# An antibody Fv against a bacterial Ada domain protein

Our target is a bacterial Ada DNA repair metal-binding domain-containing protein.

Target sequence: MWKLLDAQGEPSLSREPGRLGGHRRSKVYGRLDCPAALLALSKGGYRQHRVFFIDEPTAISAGFRPCGRCMVAEYRQWNSENRKQETECSSYHH

Starting Fv, numbered sequentially along each chain: VH: EVQLVQSGAEVKKPGASVKVSCKASGYTSTRYIIHWVRQAPGQGLEWIGGILPAFGFPFYRRKFQGRVTMTADTSTSTVYMELSSLRSEDTAVYYCARPRLLHRFAFHYWGQGTLVTVSS VL: DVQVTQSPSSLSASVGDRVTITCRSSQSLLYGDGKNYLSWYLHKPGKAPQLLIYEGSNRASGVPDRFSGSGSGTDFTLTISSLQPEDFATYYCQQELNTRGTFGQGTKVEIK

The two are predicted to dock like this:
Amino acid sequence: MWKLLDAQGEPSLSREPGRLGGHRRSKVYGRLDCPAALLALSKGGYRQHRVFFIDEPTAISAGFRPCGRCMVAEYRQWNSENRKQETECSSYHH
Amino acid sequence: EVQLVQSGAEVKKPGASVKVSCKASGYTSTRYIIHWVRQAPGQGLEWIGGILPAFGFPFYRRKFQGRVTMTADTSTSTVYMELSSLRSEDTAVYYCARPRLLHRFAFHYWGQGTLVTVSS
Amino acid sequence: DVQVTQSPSSLSASVGDRVTITCRSSQSLLYGDGKNYLSWYLHKPGKAPQLLIYEGSNRASGVPDRFSGSGSGTDFTLTISSLQPEDFATYYCQQELNTRGTFGQGTKVEIK
């Protein structure tokens, strides 16, 4: 069984692994193989905040923004609309 | 200017359904969630659910699971909320709302409200 | 689940009074980006709710500076520094962490 977050940001159990990863404290989602996320995981501290989503609309509905490094097109759309400097993939750094 | 314009007031009998529309203007992105919030007489604000139009992706408060359906027509920039099996307790003003920022939940923009009255 | 609770449920005040309303969250709303995920709304009968404060302390566009939000983590305060006739309304806090849209039960501010 795999622990995912649902569209309301609540834990749920799934027989399928998540297709996207996220960081609960920074509210950033991205690809499972994101280099910034993998580097952060190797350093420790990041793992306790690691979460997973089945798909992108679930992550969006849970209030997560796309990673600026591994989901560049989605991030550019998000950033263009919000016109704020969010911490980019820095959620994977801590 | 972002505007949300809702359909007019409805009077319904118990057991019927109601479908309220919310037409958006002043922006083109389909990635803003449109939320629905109601206020029954003498009660506070109650979130019902929302829909992410880009994905046709609705999500609902558990209390409303099975009775509410939210849909989006991106070609007309309109979202809909349908509430079925109406009871007198569903009498309320229903609002659609949108945040200012993507993936955020402070609601800067509100529709004018739609009164739904459920009575014999 | 994140719950928010307001105090008081109602109060009476006169024009010119300083009014303070509190909101307490069951979980910290301060996140790693340094933001407090809490908003405040004003609601009058017959009108749509109006956002006053977002992210704990930021005034929304067009909101007078007599409205201020403060607090961090689990305890938040809305202050109206000098109450005006148009401020008699019901006030709600709301957690901004996710789509659940959890509102407090409301605080009715009435004329004394």
């Amino acid at each position: 069984m795999w622990k995912l977050l649902d569209a309301q940001g609540e834990p749920s159990l799934s027989r399928e692994p998540g297709r996207l990863g996220g960081h609960r404290r920074s509210k950033v989602y991205g690809r499972l193989d994101c280099p910034a996320a993998l580097l952060a995981l190797s350093k420790g501290g990041y793992r306790q905040h690691r979460v997973f989503f089945i798909d992108e609309p679930t992550a969006i509905s849970a209030g997560f923004r796309p990673c600026g490094r591994c989901m560049v097109a989605e991030y550019r759309q998000w950033n263009s609309e919000n016109r704020k400097q969010e911490t980019e993939c820095s959620s994977y750094h801590h | 200017e972002v505007q949300l314009v809702q359909s007019g007031a409805e009077v319904k009998k118990p057991g019927a359904s109601v479908k309220v529309s919310c037409k958006a203007s002043g922006y083109t992105s389909t990635r803003y969630i449109i939320h629905w919030v109601r206020q029954a007489p003498g009660q506070g604000l109650e979130w019902i659910g929302g829909i992410l139009p880009a994905f046709g992706f609705p999500f609902y408060r558990r209390k409303f699971q099975g009775r509410v359906t939210m849909t989006a027509d991106t070609s007309t920039s309109t979202v809909y909320m349908e509430l079925s099996s109406l009871r007198s307790e569903d009498t309320a003003v229903y609002y659609c709302a949108r945040p200012r920022l993507l993936h955020r939940f402070a609601f800067h923009y509100w529709g004018q409200g739609t009164l739904v009255t459920v009575s014999s | 689940d994140v719950q928010v609770t307001q105090s008081p449920s109602s109060l009476s005040a006169s024009v010119g009074d300083r009014v303070t309303i509190t909101c307490r969250s069951s979980q910290s709303l301060l996140y790693g980006d340094g933001k407090n995920y809490l908003s405040w709304y004003l609601h009058k009968p017959g009108k749509a709710p109006q956002l006053l404060i977002y992210e704990g302390s930021n005034r929304a566009s067009g909101v007078p500076d007599r409205f201020s939000g403060s607090g961090s983590g689990t305890d938040f305060t809305l202050t109206i520094s000098s109450l005006q006739p148009e401020d008699f309304a019901t006030y709600y806090c709301q957690q901004e962490l996710n789509t659940r849209g959890t509102f407090g039960q409301g605080t009715k501010v009435e004329i004394k």

Nothing here is measured in a lab: the structures are predicted, and each effect is judged from the computed interface.

## CDR-H3 and the CDR1 loops

We begin with VH Leu101→Pro, in CDR-H3, where the leucine rests against target Asn82. This mutant is predicted to bind far worse. It has no reliable placement on the target, so we cannot read its contacts. Proline restricts the backbone and may distort the loop. The starting design remains our template, the best design so far, on which each mutant is built.

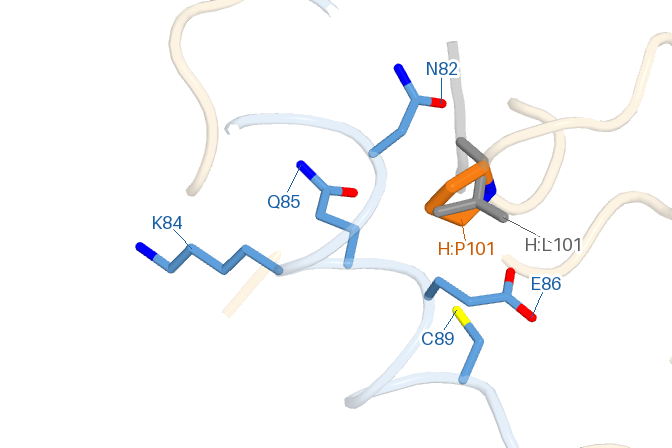
VH Leu101→Pro near target Asn82, Gln85 and Glu86, with the old side chain gray, the new one orange and target residues blue. Dashes in these pictures mark polar contacts in a single prediction; the text follows the consensus of the predictions, so the two can differ.

Next comes VH Ile33→Val + VL Gly32→Asp. The isoleucine, in CDR-H1, grazes target Ile60 and Ser61, and the glycine, in CDR-L1, just reaches target Arg25. Predicted affinity rises sharply, and both edits enter the template. The aspartate lies against Arg25, forming a salt bridge and a hydrogen bond between their backbones, and the VL Leu30 backbone also bonds to that arginine. The valine only brushes Ser61. Charge pairing looks like the explanation, but this mutant alone cannot separate the edits.

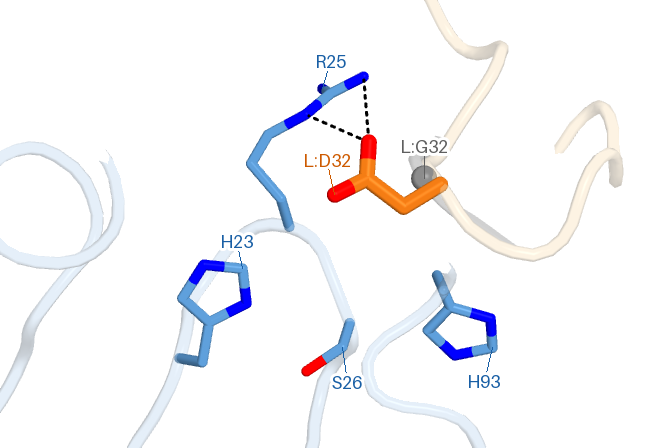
VL Gly32→Asp with target His23, Arg25 and Ser26.

Now take VL Asp32→Gly, which removes the partner of target Arg25 while keeping VH Val33. The modelled interaction gets weaker. Glycine hardly reaches the arginine, and the VL Leu30 hydrogen bond disappears too. So the aspartate contributes in its own right, probably by anchoring the loop on Arg25, and it stays.

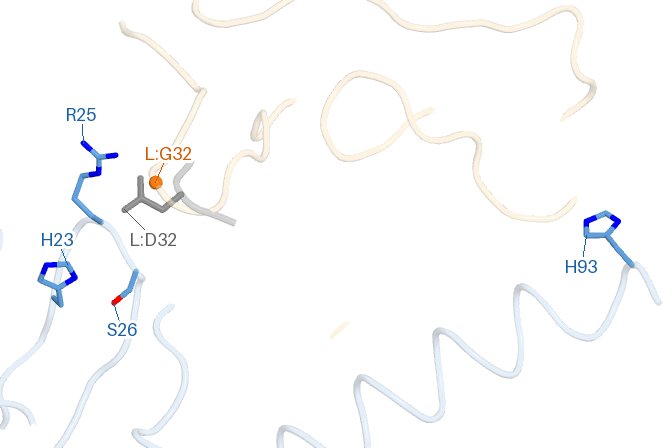
VL Asp32→Gly with target His23, Arg25 and Ser26.

Back in CDR-H3, we have VH Leu101→Ser + VH Leu102→Ser. Leu101 contacts target Asn82, while Leu102 lies on target Trp78 and Glu81 and bonds to Asn82 through its backbone. The result is a much poorer predicted binder. Ser101 makes only faint contact, Ser102 adds hydrogen bonds to Trp78 and Asn82, and Glu81 trades VH Tyr32 for VH Ser29. The new polar bonds apparently cannot replace the lost nonpolar surface, though we cannot say which leucine matters more.

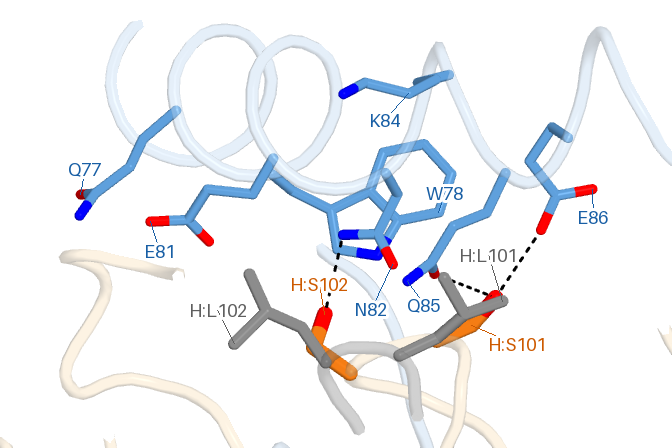
VH Leu101→Ser + VH Leu102→Ser beside target Trp78, Glu81, Asn82 and Gln85.

Further along the loop is VH His103→Trp + VH Arg104→Asp. The histidine sits among target Ile60, Gly63, Phe64 and Trp78 and bonds to the Phe64 backbone, while the arginine has no consistent partner. The pair is predicted to be severely damaging, and no dependable complex emerges. Tryptophan may be too bulky, or the charge reversal may upset the loop.

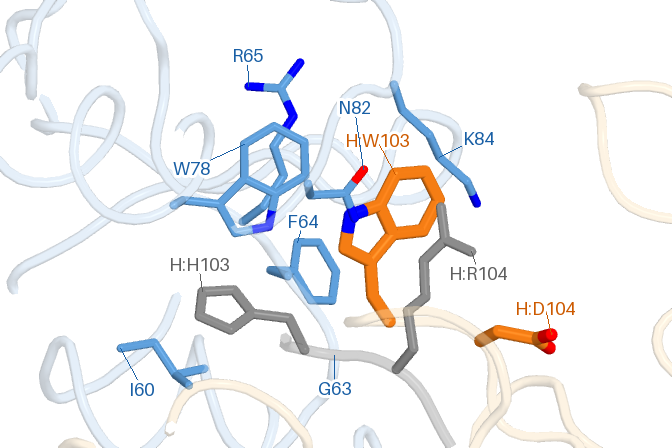
VH His103→Trp + VH Arg104→Asp with target Ile60, Phe64, Arg65 and Trp78.

What about VH Arg31→Tyr + VH Val33→Pro, in CDR-H1? The arginine forms a salt bridge with target Glu56, and the valine skims target Ser61. Predicted affinity falls steeply. Tyrosine leans on target Ile60 and Gln77 but gives up the charge pair, and proline finds no lasting contact. The lost bridge or a loop bent by proline could be responsible.

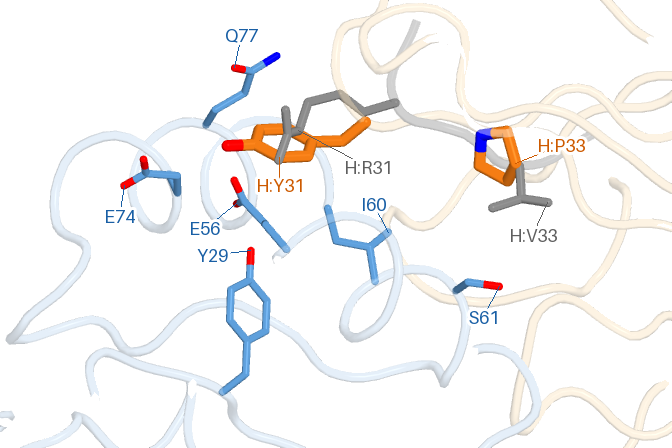
VH Arg31→Tyr + VH Val33→Pro near target Glu56, Ile60, Ser61 and Gln77.

Now consider VH His103→Tyr, at the histidine nestled among target Ile60, Gly63, Phe64 and Trp78. This mutant is predicted to bind better and becomes the template. Tyrosine gives up the Gly63 contact and the hydrogen bond to Phe64, but still presses on Ile60, Phe64 and Trp78 and extends to target Arg65 and Pro66. In this largely nonpolar pocket, a fuller fit seems to be worth more than the bond.

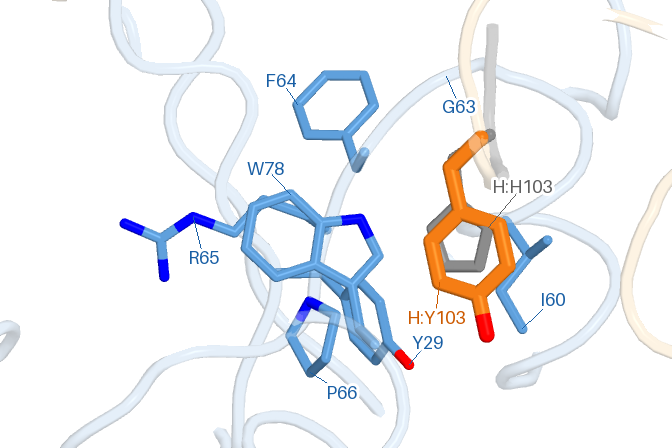
VH His103→Tyr among target Ile60, Phe64, Arg65, Pro66 and Trp78.

## CDR-L1 and the target's basic patch

Over on the light chain, VL Ser28→Thr changes a residue that only grazes target Arg25. Predicted affinity holds about level, and the template keeps serine. Threonine makes the same glancing contact, so its extra methyl group probably has little to do.

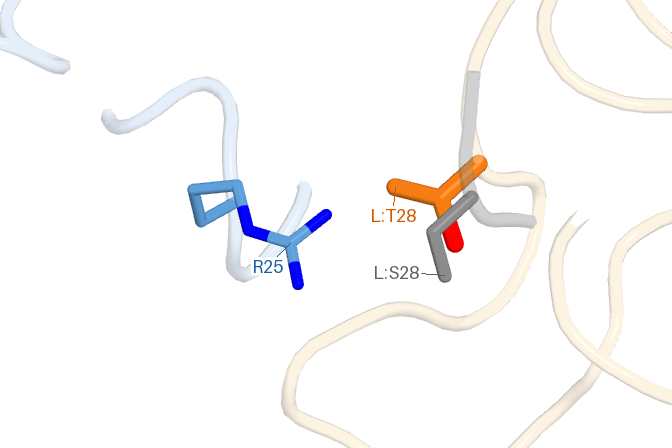
VL Ser28→Thr beside target Arg25.

VL Tyr31→Asn replaces a ring that lies against target Arg25 and Lys27. The edit is predicted to be tolerated, without gain, and is not carried forward. Asparagine only brushes this stretch, and the VL Leu30 bond to Arg25 is lost. The contacts do not explain why this costs so little, though perhaps VL Asp32 is enough to hold the loop.

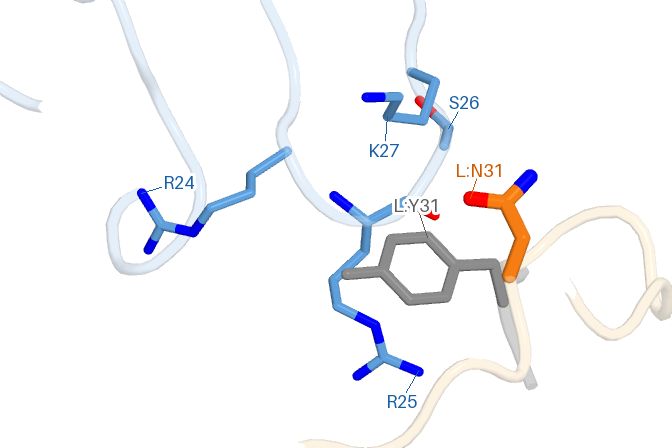
VL Tyr31→Asn with target Arg25, Ser26 and Lys27.

VL Tyr31→Phe takes only the hydroxyl off that same ring. The modelled interaction is essentially unchanged, so tyrosine stays. Phenylalanine keeps the contacts with target Arg25 and Lys27, suggesting that the hydroxyl adds little.

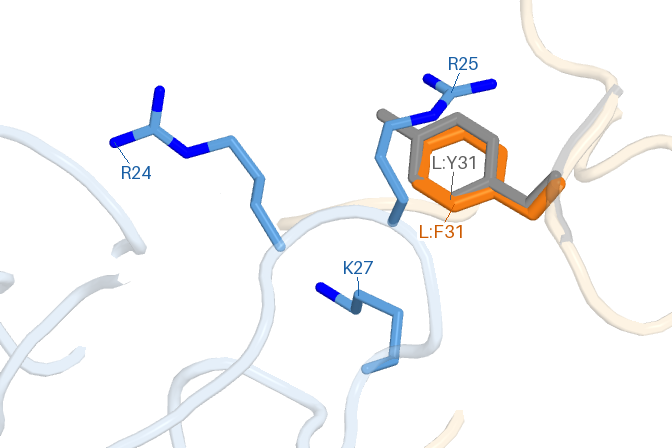
VL Tyr31→Phe with target Arg24, Arg25 and Lys27.

## The loops facing the target's helices

Here is VH Leu102→Ile + VL Thr99→His. The leucine covers target Trp78 and Glu81, with its backbone bonded to target Asn82, and the threonine, in CDR-L3, just reaches target Gln8. The modelled interaction gets much weaker. Yet isoleucine keeps the leucine's partners, while histidine settles against Gln8 and bonds to the target Ser61 backbone. Elsewhere, VH Tyr103 loses target Phe64 and VH Phe55 loses target Glu56. Either edit might nudge its neighbours out of place, but the local contacts offer no clear cause.

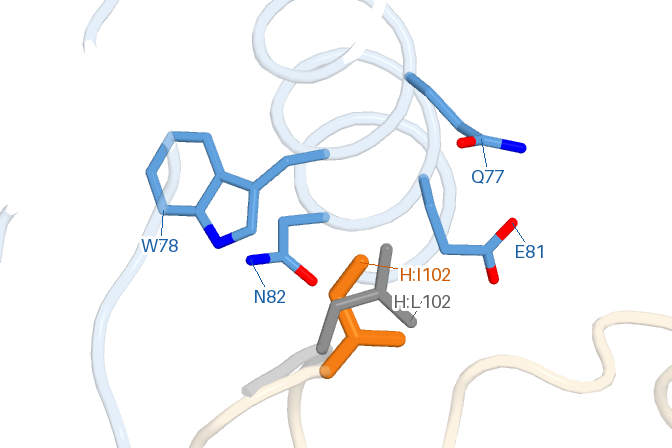
VH Leu102→Ile against target Trp78, Glu81 and Asn82.

Then we have VH Tyr32→Gln + VH Tyr103→Gln. Tyr32, in CDR-H1, rests on target Glu81 and hydrogen bonds to it, while Tyr103 fills the pocket by target Phe64 and Trp78. This mutant is predicted to bind far worse. Gln32 scarcely reaches target Asn82, Gln103 holds nothing consistently, and the antibody shifts, loosening contacts at VH Leu102 and Phe105. A flexible polar chain is probably a poor substitute for the ring in that pocket, although both edits may contribute.

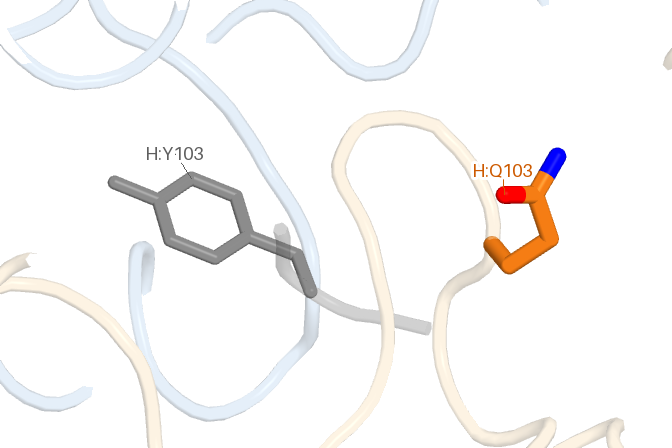
VH Tyr103→Gln, with the old binder laid onto the new pose and no target residue close enough to draw.

Now try VH Tyr32→Phe + VH Phe59→Ile. The tyrosine bonds to target Glu81, and Phe59, in CDR-H2, touches target Ala7 and Ser61. Predicted affinity hardly moves, and the template stands. Phe32 loses the hydrogen bond but lies against Glu81 and target Gln85, while Ile59 keeps the old partners and adds target Gln8. Nonpolar bulk may suffice at both sites, though new hydrogen bonds from VH Arg98 and VL Thr99 could be masking a cost.

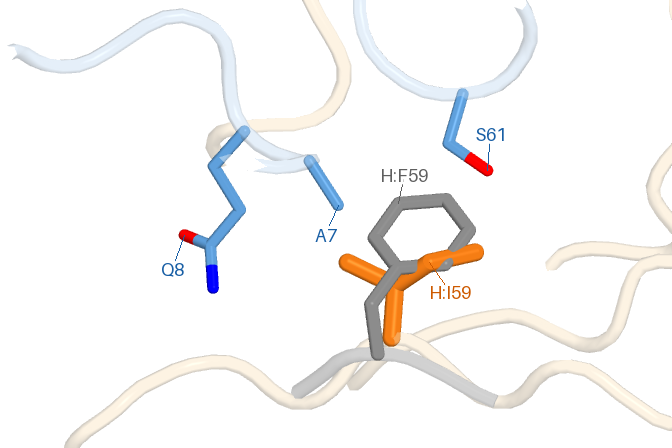
VH Phe59→Ile with target Ala7, Gln8 and Ser61.

VH Phe105→Tyr adds a hydroxyl to the CDR-H3 ring that sits on target Ala62 and Gly63. That edit is predicted to be highly damaging. Tyrosine swaps those contacts for a hydrogen bond to the target Ile60 backbone. Meanwhile VH Tyr103 loses target Phe64, and VH Tyr60 loses its backbone bond to target Gln8. The likely lesson is that a ring lying so close to the target's backbone cannot take a hydroxyl without moving.

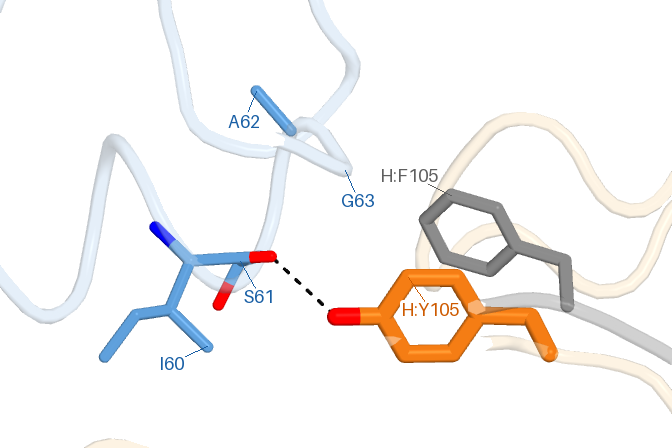
VH Phe105→Tyr beside target Ile60, Ser61, Ala62 and Gly63.

The same chemical change in CDR-H2 is VH Phe55→Tyr, where the ring meets target Glu56, Pro57 and Ile60. This mutant is predicted to bind about as well as the template, which we keep. Tyrosine stays on Pro57, leaves Ile60 and hydrogen bonds to Glu56. A polar gain plausibly balances a nonpolar loss.

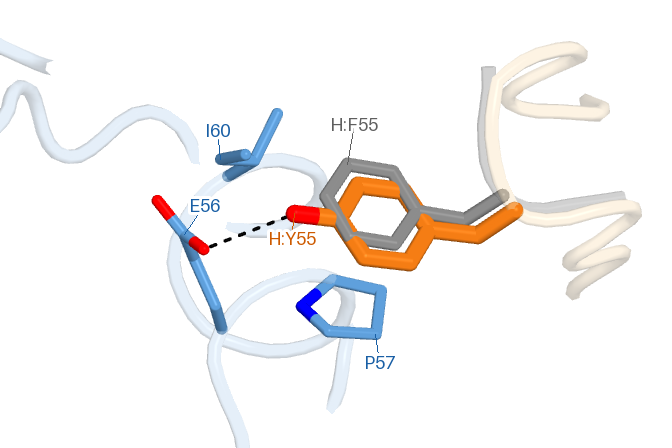
VH Phe55→Tyr with target Glu56, Pro57 and Ile60.

## The CDR1 loops and CDR-L2

We turn to VL Tyr31→Asp + VL Ser61→Leu. The tyrosine lies along target Arg25 and Lys27, and the serine, in CDR-L2, lightly touches target Cys89. Predicted affinity falls a long way. Aspartate does form a salt bridge with Lys27, but leucine finds no stable partner, and VH Trp47 and Phe57 lose contacts with target Gln8, Ala7 and Thr58. The new charge pair may come at the heavy chain's expense, although we cannot rule out the leucine.

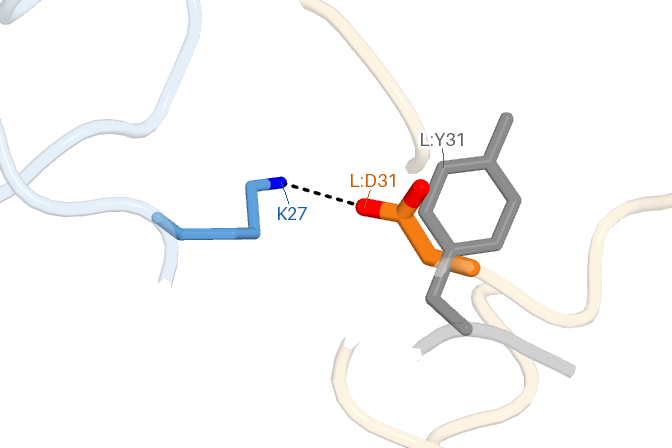
VL Tyr31→Asp near target Lys27, with the old binder laid onto the new pose.

VH Arg31→Met changes an arginine that, in the present template, hydrogen bonds to target Gln77. The edit is predicted to be tolerated but brings no improvement, so arginine stays. Methionine only skims target Ile60, which VH Phe55 no longer contacts. The charge seems dispensable here, hinting that the earlier loss with VH Arg31→Tyr + VH Val33→Pro has more to do with the incoming tyrosine or proline.

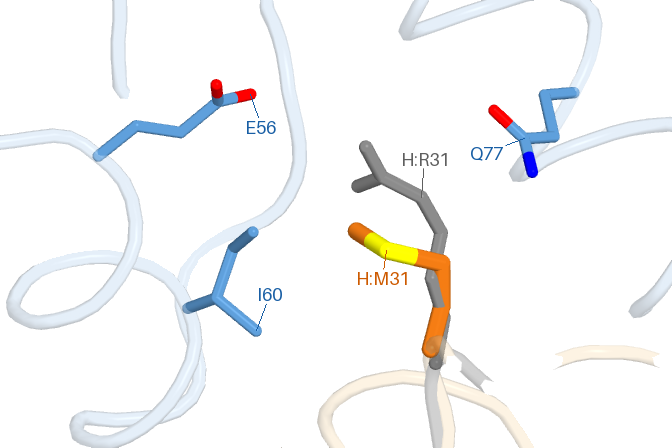
VH Arg31→Met with target Glu56, Ile60 and Gln77.

## The interface as a whole

The best design carries VH Ile33→Val + VH His103→Tyr + VL Gly32→Asp. It is a far better predicted binder than the starting Fv, and its interface is modelled with confidence.

Its sequence: VH: EVQLVQSGAEVKKPGASVKVSCKASGYTSTRYVIHWVRQAPGQGLEWIGGILPAFGFPFYRRKFQGRVTMTADTSTSTVYMELSSLRSEDTAVYYCARPRLLYRFAFHYWGQGTLVTVSS VL: DVQVTQSPSSLSASVGDRVTITCRSSQSLLYDDGKNYLSWYLHKPGKAPQLLIYEGSNRASGVPDRFSGSGSGTDFTLTISSLQPEDFATYYCQQELNTRGTFGQGTKVEIK

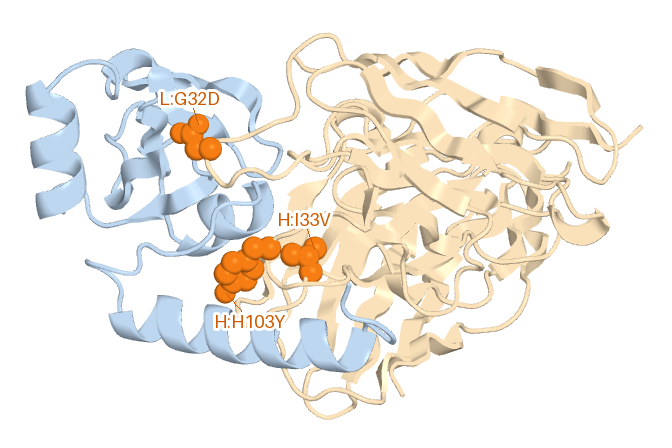
The whole final complex, with the target pale blue, the binder pale orange and the side chains that differ from the start as orange spheres.

So what does this target want? The predictions favor a closely fitted, largely nonpolar CDR-H3. That means tyrosine at VH 103, in the pocket formed by target Ile60, Phe64, Arg65, Pro66 and Trp78, and phenylalanine at VH 105, over target Ala62 and Gly63. They also favor keeping leucines at VH 101 and 102, along the target helix bearing Trp78 and Asn82, although the evidence for 102 comes only from paired edits. On the light chain, they favor aspartate at VL 32, facing target Arg25.

There is more freedom at VL 28 and 31 and at VH 31 and 55, and VH 32 and 59 accept nonpolar replacements together. The predictions argue against proline at VH 101 and a hydroxyl on the ring at VH 105. Less directly, they warn against trading CDR-H3's leucines or pocket ring for small or flexible polar residues. A new hydrogen bond or salt bridge is no guarantee of higher predicted affinity, especially when it comes with lost packing on the heavy chain.